# Substitutions in a minibinder against a DUF4325 protein

The target was a DUF4325 domain-containing protein from Bacillaceae.

Target sequence: MERVFVKDIINSKIAVSPEKGELLYRYLENAIHKRKKTTLSFLDVNDTTTAFLNKAIGNLYNHFSSDVLNQTLTIADMDNLDKYLLSKVITRAKLDIKTNENLTKNIDEVFENE

Starting binder sequence: MSEEEKRALRLIRFARIVLREHFASPTLSPEDLARALRILDGEISQEEFKEFFRKNAGKLSPEQVAKILA

Folding the sequences together gives this model.
Amino acid sequence: MERVFVKDIINSKIAVSPEKGELLYRYLENAIHKRKKTTLSFLDVNDTTTAFLNKAIGNLYNHFSSDVLNQTLTIADMDNLDKYLLSKVITRAKLDIKTNENLTKNIDEVFENE
Amino acid sequence: MSEEEKRALRLIRFARIVLREHFASPTLSPEDLARALRILDGEISQEEFKEFFRKNAGKLSPEQVAKILA
Repeated sequence: MERVFVKDIINSKIAVSPEKGELLYRYLENAIHKRKKTTLSFLDVNDTTTAFLNKAIGNLYNHFSSDVLNQTLTIADMDNLDKYLLSKVITRAKLDIKTNENLTKNIDEVFENE
Repeated sequence: MSEEEKRALRLIRFARIVLREHFASPTLSPEDLARALRILDGEISQEEFKEFFRKNAGKLSPEQVAKILA
């Protein structure tokens, strides 16, 4: 098992953008493909959003089963708000897979209306 | 960091503070709770940003303003 830190992977304590989420996603995807048991620590991350969490963690559910993710990935060092936000992201990702859908969302669309 | 990115970060920090206060003692209307969550999804328009900020800005203490600007 290896402990890795979000702030080191994205080179920032600010975990808000989908682009930083993609950096974290690619790290995790590679680790899971290698079957490397990983503890991902949010220690010292000052800001998170569901836009970031969806790209980084929610997207893993599009490519790996829940069983594989539960066996290889552990999340650590989140405060209560961030745990709540992650729970929403994971629940939504599982629903999208189940409905096979077409559920548009929407992370980037908030700023397109300008 | 661009000015637009700084402004977005400030609004994200504001939404997170208001959500934490709501969890401690529910203070947000259902509409404003949904808006705060949409801000964190990146889904809210600039007009909705302005409205959310205007309705809830008075909830910030000076210490919380300093944290947003840090």

All structures and binding outcomes described here came from prediction, not measurement.

## Mutant 1: Phe23→Gly

Phe23, in the binder's first helix, rested against target Leu81 and Tyr84. Replacing it with glycine yielded a binder predicted to be equivalent to the starting design, which was retained. Gly23 made no lasting target contact, suggesting that the aromatic ring had contributed little.

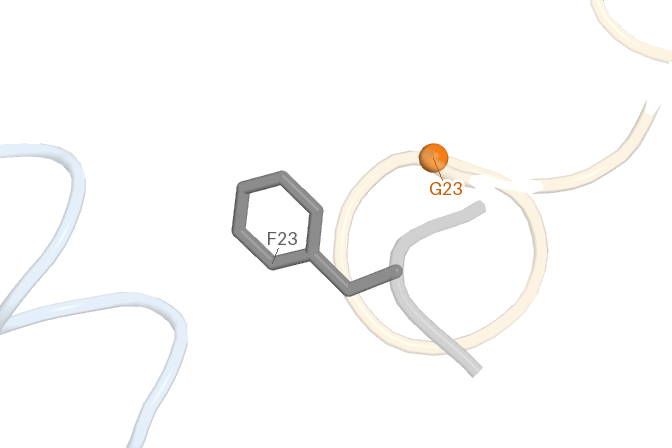
Phe23→Gly, with the old binder laid onto the new pose, the old side chain gray, the new residue orange and no target residue (otherwise blue) close enough to draw. These views use one predicted model apiece and draw its polar contacts as dashes; only those that persist from model to model count as bonds in the text.

## Mutant 2: Gly42→Phe

Gly42, in a binder loop, only grazed target Ala51. With phenylalanine here, predicted binding was on par with the start, so glycine stayed. The ring lay against target Pro18 and Ala51, but covering this nonpolar patch apparently brought no net benefit.

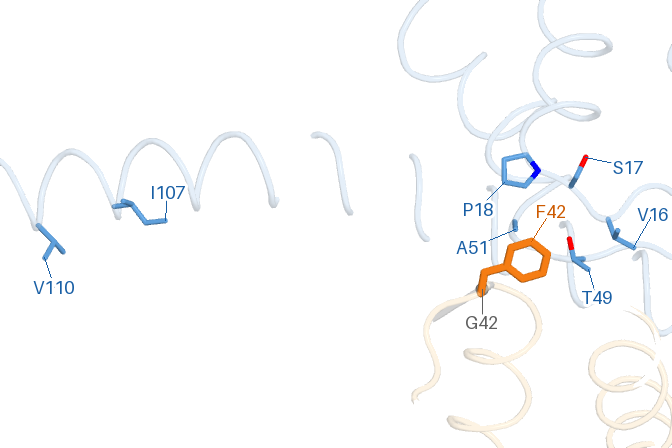
Gly42→Phe beside target Val16, Pro18 and Ala51.

## Mutant 3: Ile12→Met and Gly42→Met

Binder Ile12, in the first helix, packed against target Val16 and Thr49, while Gly42 brushed target Ala51. Following both substitutions, the binder was expected to bind less tightly, and neither was kept. Met42 reached target Val16, Pro18 and Ala51, but Met12 held only Thr49. A β-branched side chain may fit position 12 better, although the two effects were not separated.

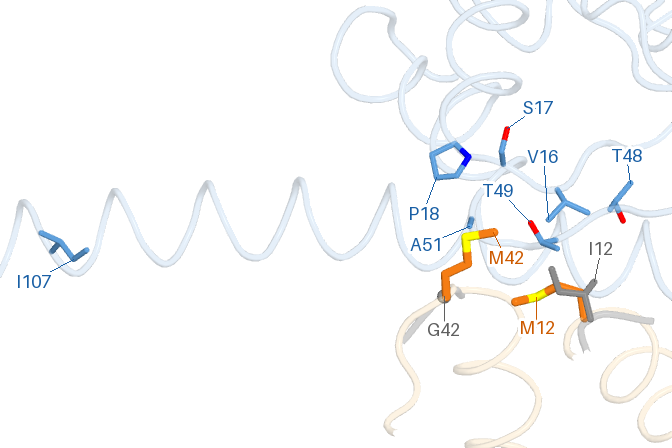
Ile12→Met and Gly42→Met near target Val16, Pro18, Thr49 and Ala51.

## Mutant 4: Leu40→Val and Gln46→Asp

Leu40, in the binder's second helix, touched target Thr49 and Leu85 and formed backbone-to-backbone hydrogen bonds with Thr50 and Ala51. Binder Gln46, in the third helix, had no stable target contact. Predicted binding deteriorated sharply, and the pair was dropped.

The binder shifted, and Val40 kept only the Leu85 contact. Despite some new packing elsewhere, binder Asp41 lost its salt bridge to target Arg92, and binder Ile12 left target Val16. Valine, shorter and branched near the backbone, may have disturbed the hydrogen bonding, though Asp46 could also have contributed.

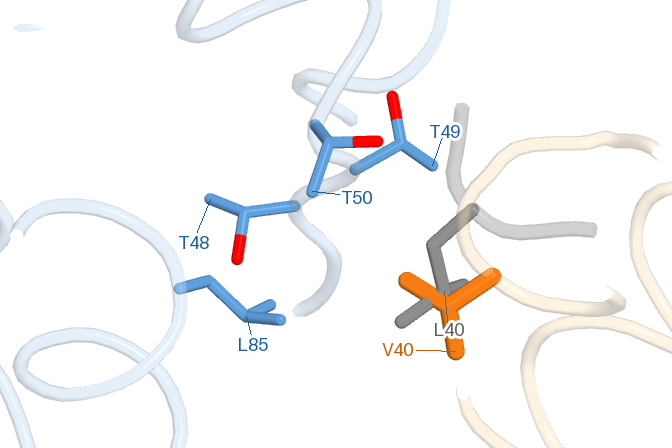
Leu40→Val with target Thr48, Thr49, Thr50 and Leu85.

## Mutant 5: Arg16→Val and Phe23→His

Binder Arg16, in the first helix, hydrogen-bonded to target Thr48, leaned on Leu81 and formed a salt bridge with Asp82. Binder Phe23 touched target Leu81 and Tyr84. The double mutant showed far poorer predicted binding and was discarded. No reliable bound arrangement emerged, so the loss could not be traced to particular contacts or to either substitution alone.

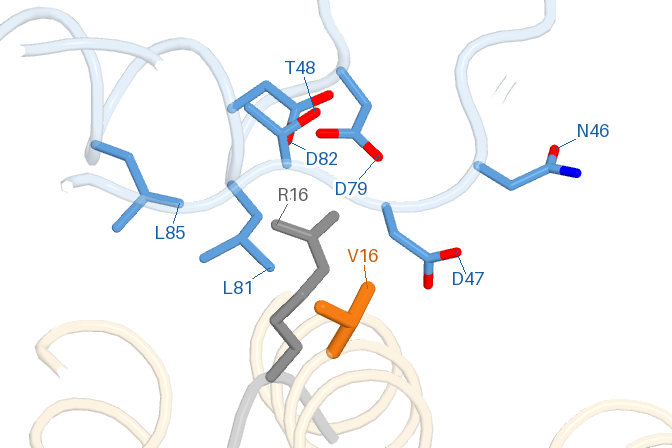
Arg16→Val near target Thr48, Leu81 and Asp82.

## Mutant 6: Phe23→Met

Here the binder's ring against target Leu81 and Tyr84 was exchanged for a flexible thioether chain. The prediction was a probable improvement, and this became the best design so far. Met23 kept both contacts and added target Asn80, perhaps because it could follow the helical surface more closely than a rigid ring.

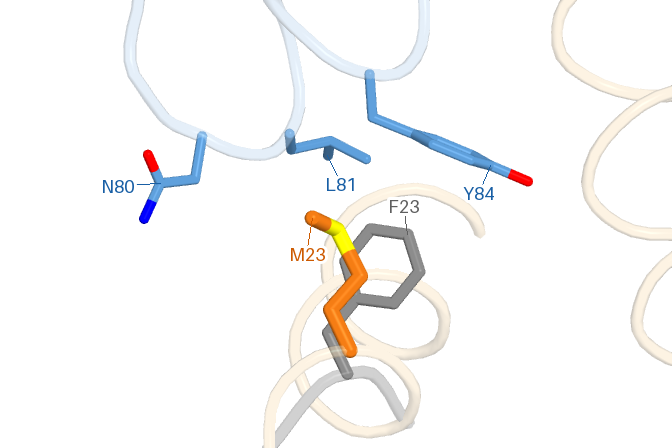
Phe23→Met with target Asn80, Leu81 and Tyr84.

## Mutant 7: Glu21→Ile and Leu69→Tyr

Neither Glu21, in the binder's first helix, nor Leu69, in its fourth, consistently touched the target. Together the substitutions yielded a binder predicted to be tighter, and both were carried forward with Met23. The new residues made no stable target contact either, so contacts did not explain the gain, and neither could be credited alone.

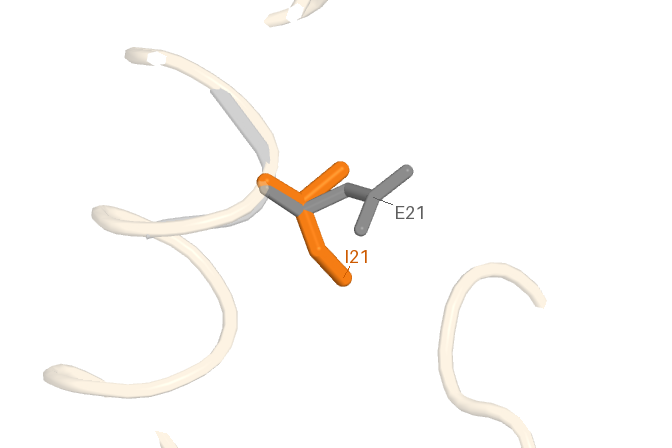
Glu21→Ile, with no target residue close enough to draw.

## Mutant 8: Met23→Val

Binder Met23 lay across target Asn80, Leu81 and Tyr84. With valine there, modelled binding was about level with the best design so far, and methionine stayed. Val23 touched only Asn80 and Tyr84, while binder Leu9 and Leu19 lost contact with target Asp47 and Leu81, respectively. These losses apparently cost little.

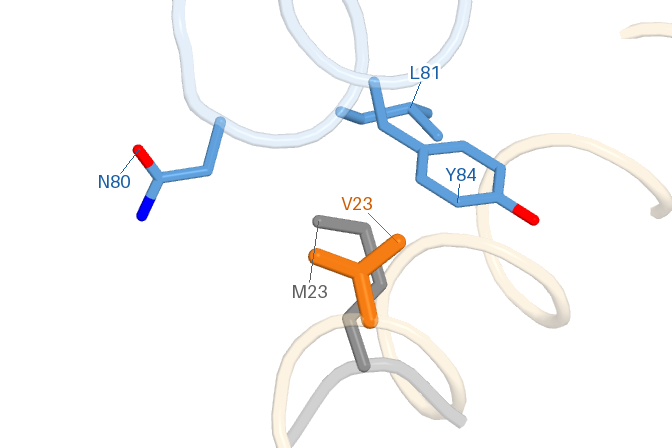
Met23→Val with target Asn80, Leu81 and Tyr84.

## Mutant 9: Met23→Leu

Leucine next replaced the binder methionine that spanned target Asn80, Leu81 and Tyr84. This mutant was expected to bind about as tightly as the best design so far and was not adopted. Leu23 kept Leu81 and Tyr84 but missed Asn80, suggesting that this contact alone did not explain methionine's advantage over phenylalanine.

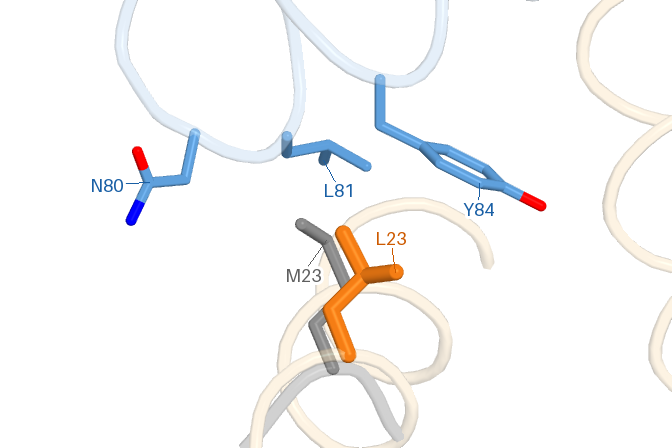
Met23→Leu with target Asn80, Leu81 and Tyr84.

## Mutant 10: Asp41→Ile

Asp41, in the binder's second helix, made hydrogen bonds to target Thr50 and a salt bridge with Arg92. With isoleucine, predicted binding deteriorated greatly, so aspartate was retained. The mutant could not be placed on the target with confidence. A likely reason was that a hydrocarbon side chain can neither accept hydrogen bonds nor pair with a positive charge.

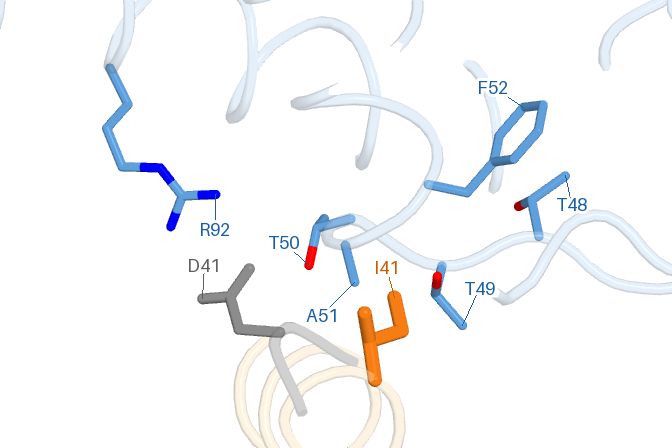
Asp41→Ile, laid onto the earlier design's pose, near target Thr50, Ala51 and Arg92.

## Mutant 11: Leu9→Tyr

Leu9, in the binder's first helix, touched the target loop residues Ile14 and Asp47. The tyrosine mutant showed poorer predicted binding and was set aside. Tyr9 kept both contacts and added a hydrogen bond to Asp47, but binder Arg13 stopped packing against that aspartate. The larger ring may have crowded its neighbour, outweighing the new bond.

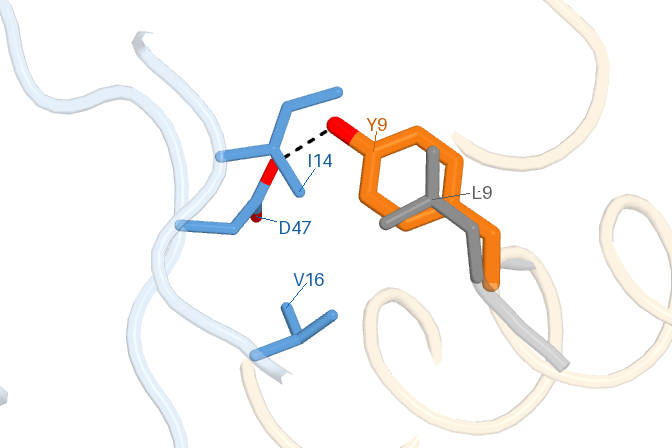
Leu9→Tyr with target Ile14, Val16 and Asp47.

## Mutant 12: Leu19→Tyr

Binder Leu19, also in the first helix, sat against target Leu81. The prediction for tyrosine was a probable severe impairment, and leucine stayed. Tyr19 still touched Leu81, while binder Met23 lost target Tyr84. That small change hardly explained so large an effect; possibly the site could not accommodate a bulky ring with a polar tip.

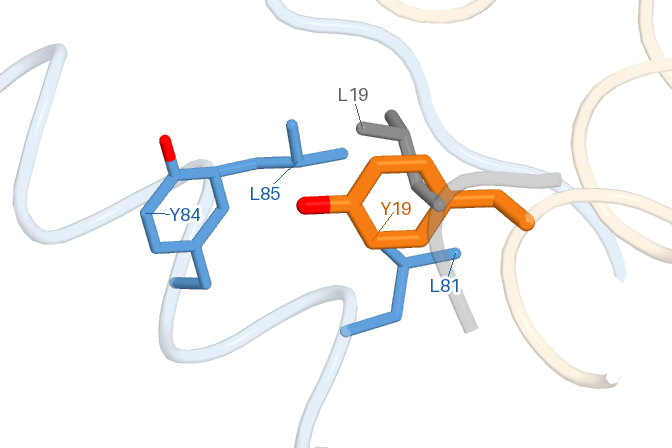
Leu19→Tyr with target Leu81, Tyr84 and Leu85.

## Mutant 13: Ile12→Val

This substitution trimmed one carbon from binder Ile12, which contacted target Val16 and Thr49. It yielded a binder computed to be equivalent to the best design so far, and was not kept. Val12 preserved both contacts, perhaps because it shares isoleucine's β-branch. Binder Met23 again lost target Tyr84, here without evident cost.

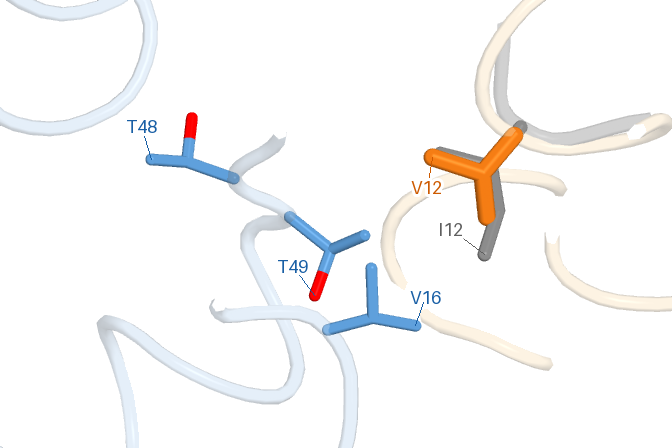
Ile12→Val with target Val16, Thr48 and Thr49.

## Mutant 14: Arg16→Leu

Binder Arg16 engaged target Thr48, Leu81 and Asp82. With leucine, predicted binding was on par with the best design so far, and arginine remained. Leu16 touched only target Asp47, which binder Leu9 no longer reached. Polar contacts must repay the cost of shedding water, so arginine may have offered little advantage over a helix-favouring leucine.

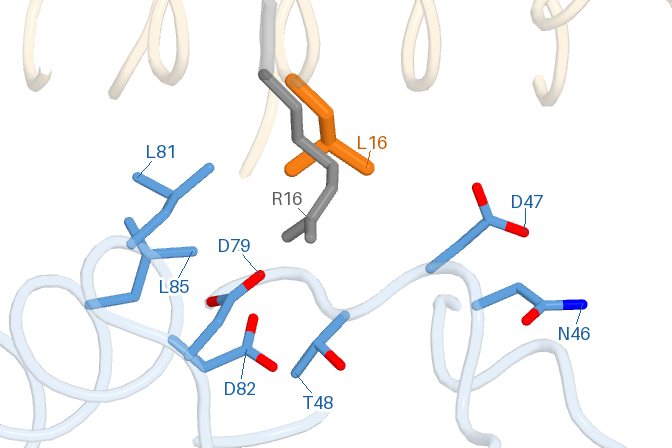
Arg16→Leu near target Asp47, Thr48, Leu81 and Asp82.

## Mutant 15: Leu11→Ala

Leu11, in the binder's first helix, had no persistent contact with the target. Following its replacement by alanine, the binder was predicted to bind more tightly and became the best design so far. Ala11 had no such contact either, so the cause was presumably indirect, perhaps a change in how the binder's helices packed together.

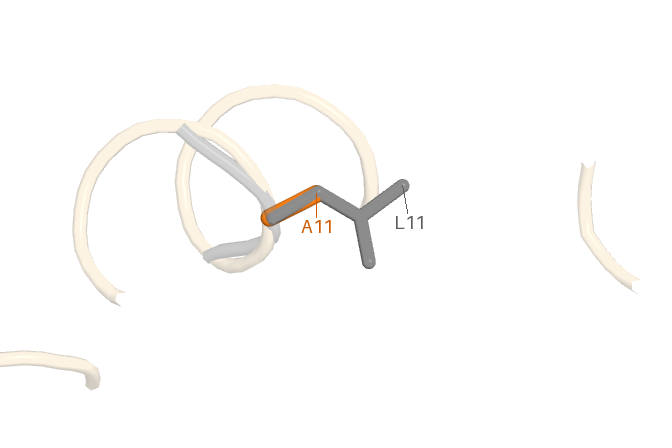
Leu11→Ala, with no target residue close enough to draw.

## Mutant 16: Leu40→Gln

Binder Leu40 nestled against target Thr49 and Leu85 while its backbone bonded to Thr50 and Ala51. The glutamine mutant showed far poorer predicted binding and was rejected. Gln40 preserved the backbone bonds and the Leu85 contact but packed against Thr50 instead of Thr49, and binder Arg16 traded one hydrogen bond to target Thr48 for packing. Burying a polar amide in place of leucine was probably costly.

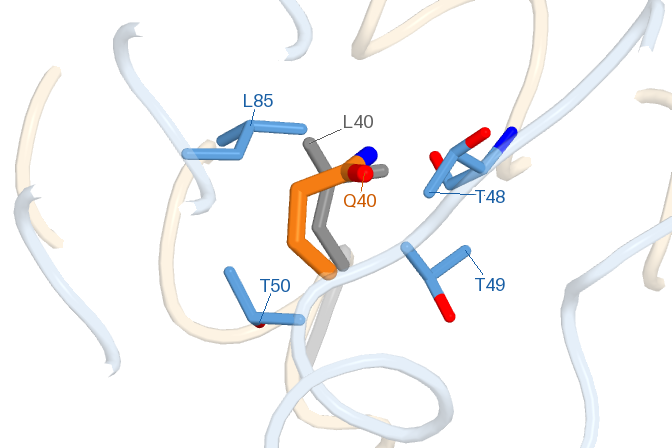
Leu40→Gln with target Thr48, Thr49, Thr50 and Leu85.

## The final design and what the target favours

The best design overall was mutant 15, carrying Leu11→Ala, Glu21→Ile, Phe23→Met and Leu69→Tyr. It was predicted to bind far better than the start, with a confidently modelled interface.

Final binder sequence: MSEEEKRALRAIRFARIVLRIHMASPTLSPEDLARALRILDGEISQEEFKEFFRKNAGKLSPEQVAKIYA

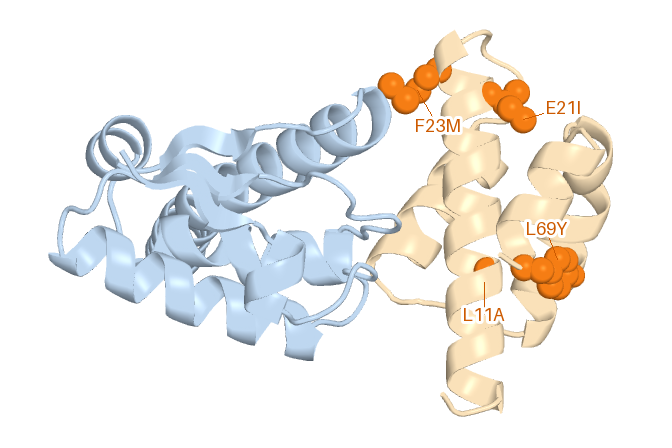
The final complex, with the target pale blue, the binder pale orange and side chains that differ from the start as orange spheres.

The predictions favoured leucine at binder position 40, packed against target Thr49 and Leu85 with its backbone bonded to Thr50 and Ala51. Beside it they favoured Asp41, hydrogen-bonded to target Thr50, although its salt bridge to Arg92 was absent from the final model.

Along the binder's first helix, they favoured moderately sized aliphatic residues: leucine at 9 against target Ile14, isoleucine or valine at 12 against Val16 and Thr49, and leucine at 19 against Leu81. Position 23 accepted methionine, leucine or valine, and position 16 arginine or leucine. Binder Arg13 and Arg20 formed salt bridges with target Asp47 and Asp79, and binder Leu37 touched target Lys88, but these were never varied. Substitutions outside the interface also improved predicted binding.

The predictions disfavoured tyrosine at binder position 9 or 19, glutamine at 40 and isoleucine at 41. Met12 with Met42, Val40 with Asp46, and Val16 with His23 were disfavoured as pairs.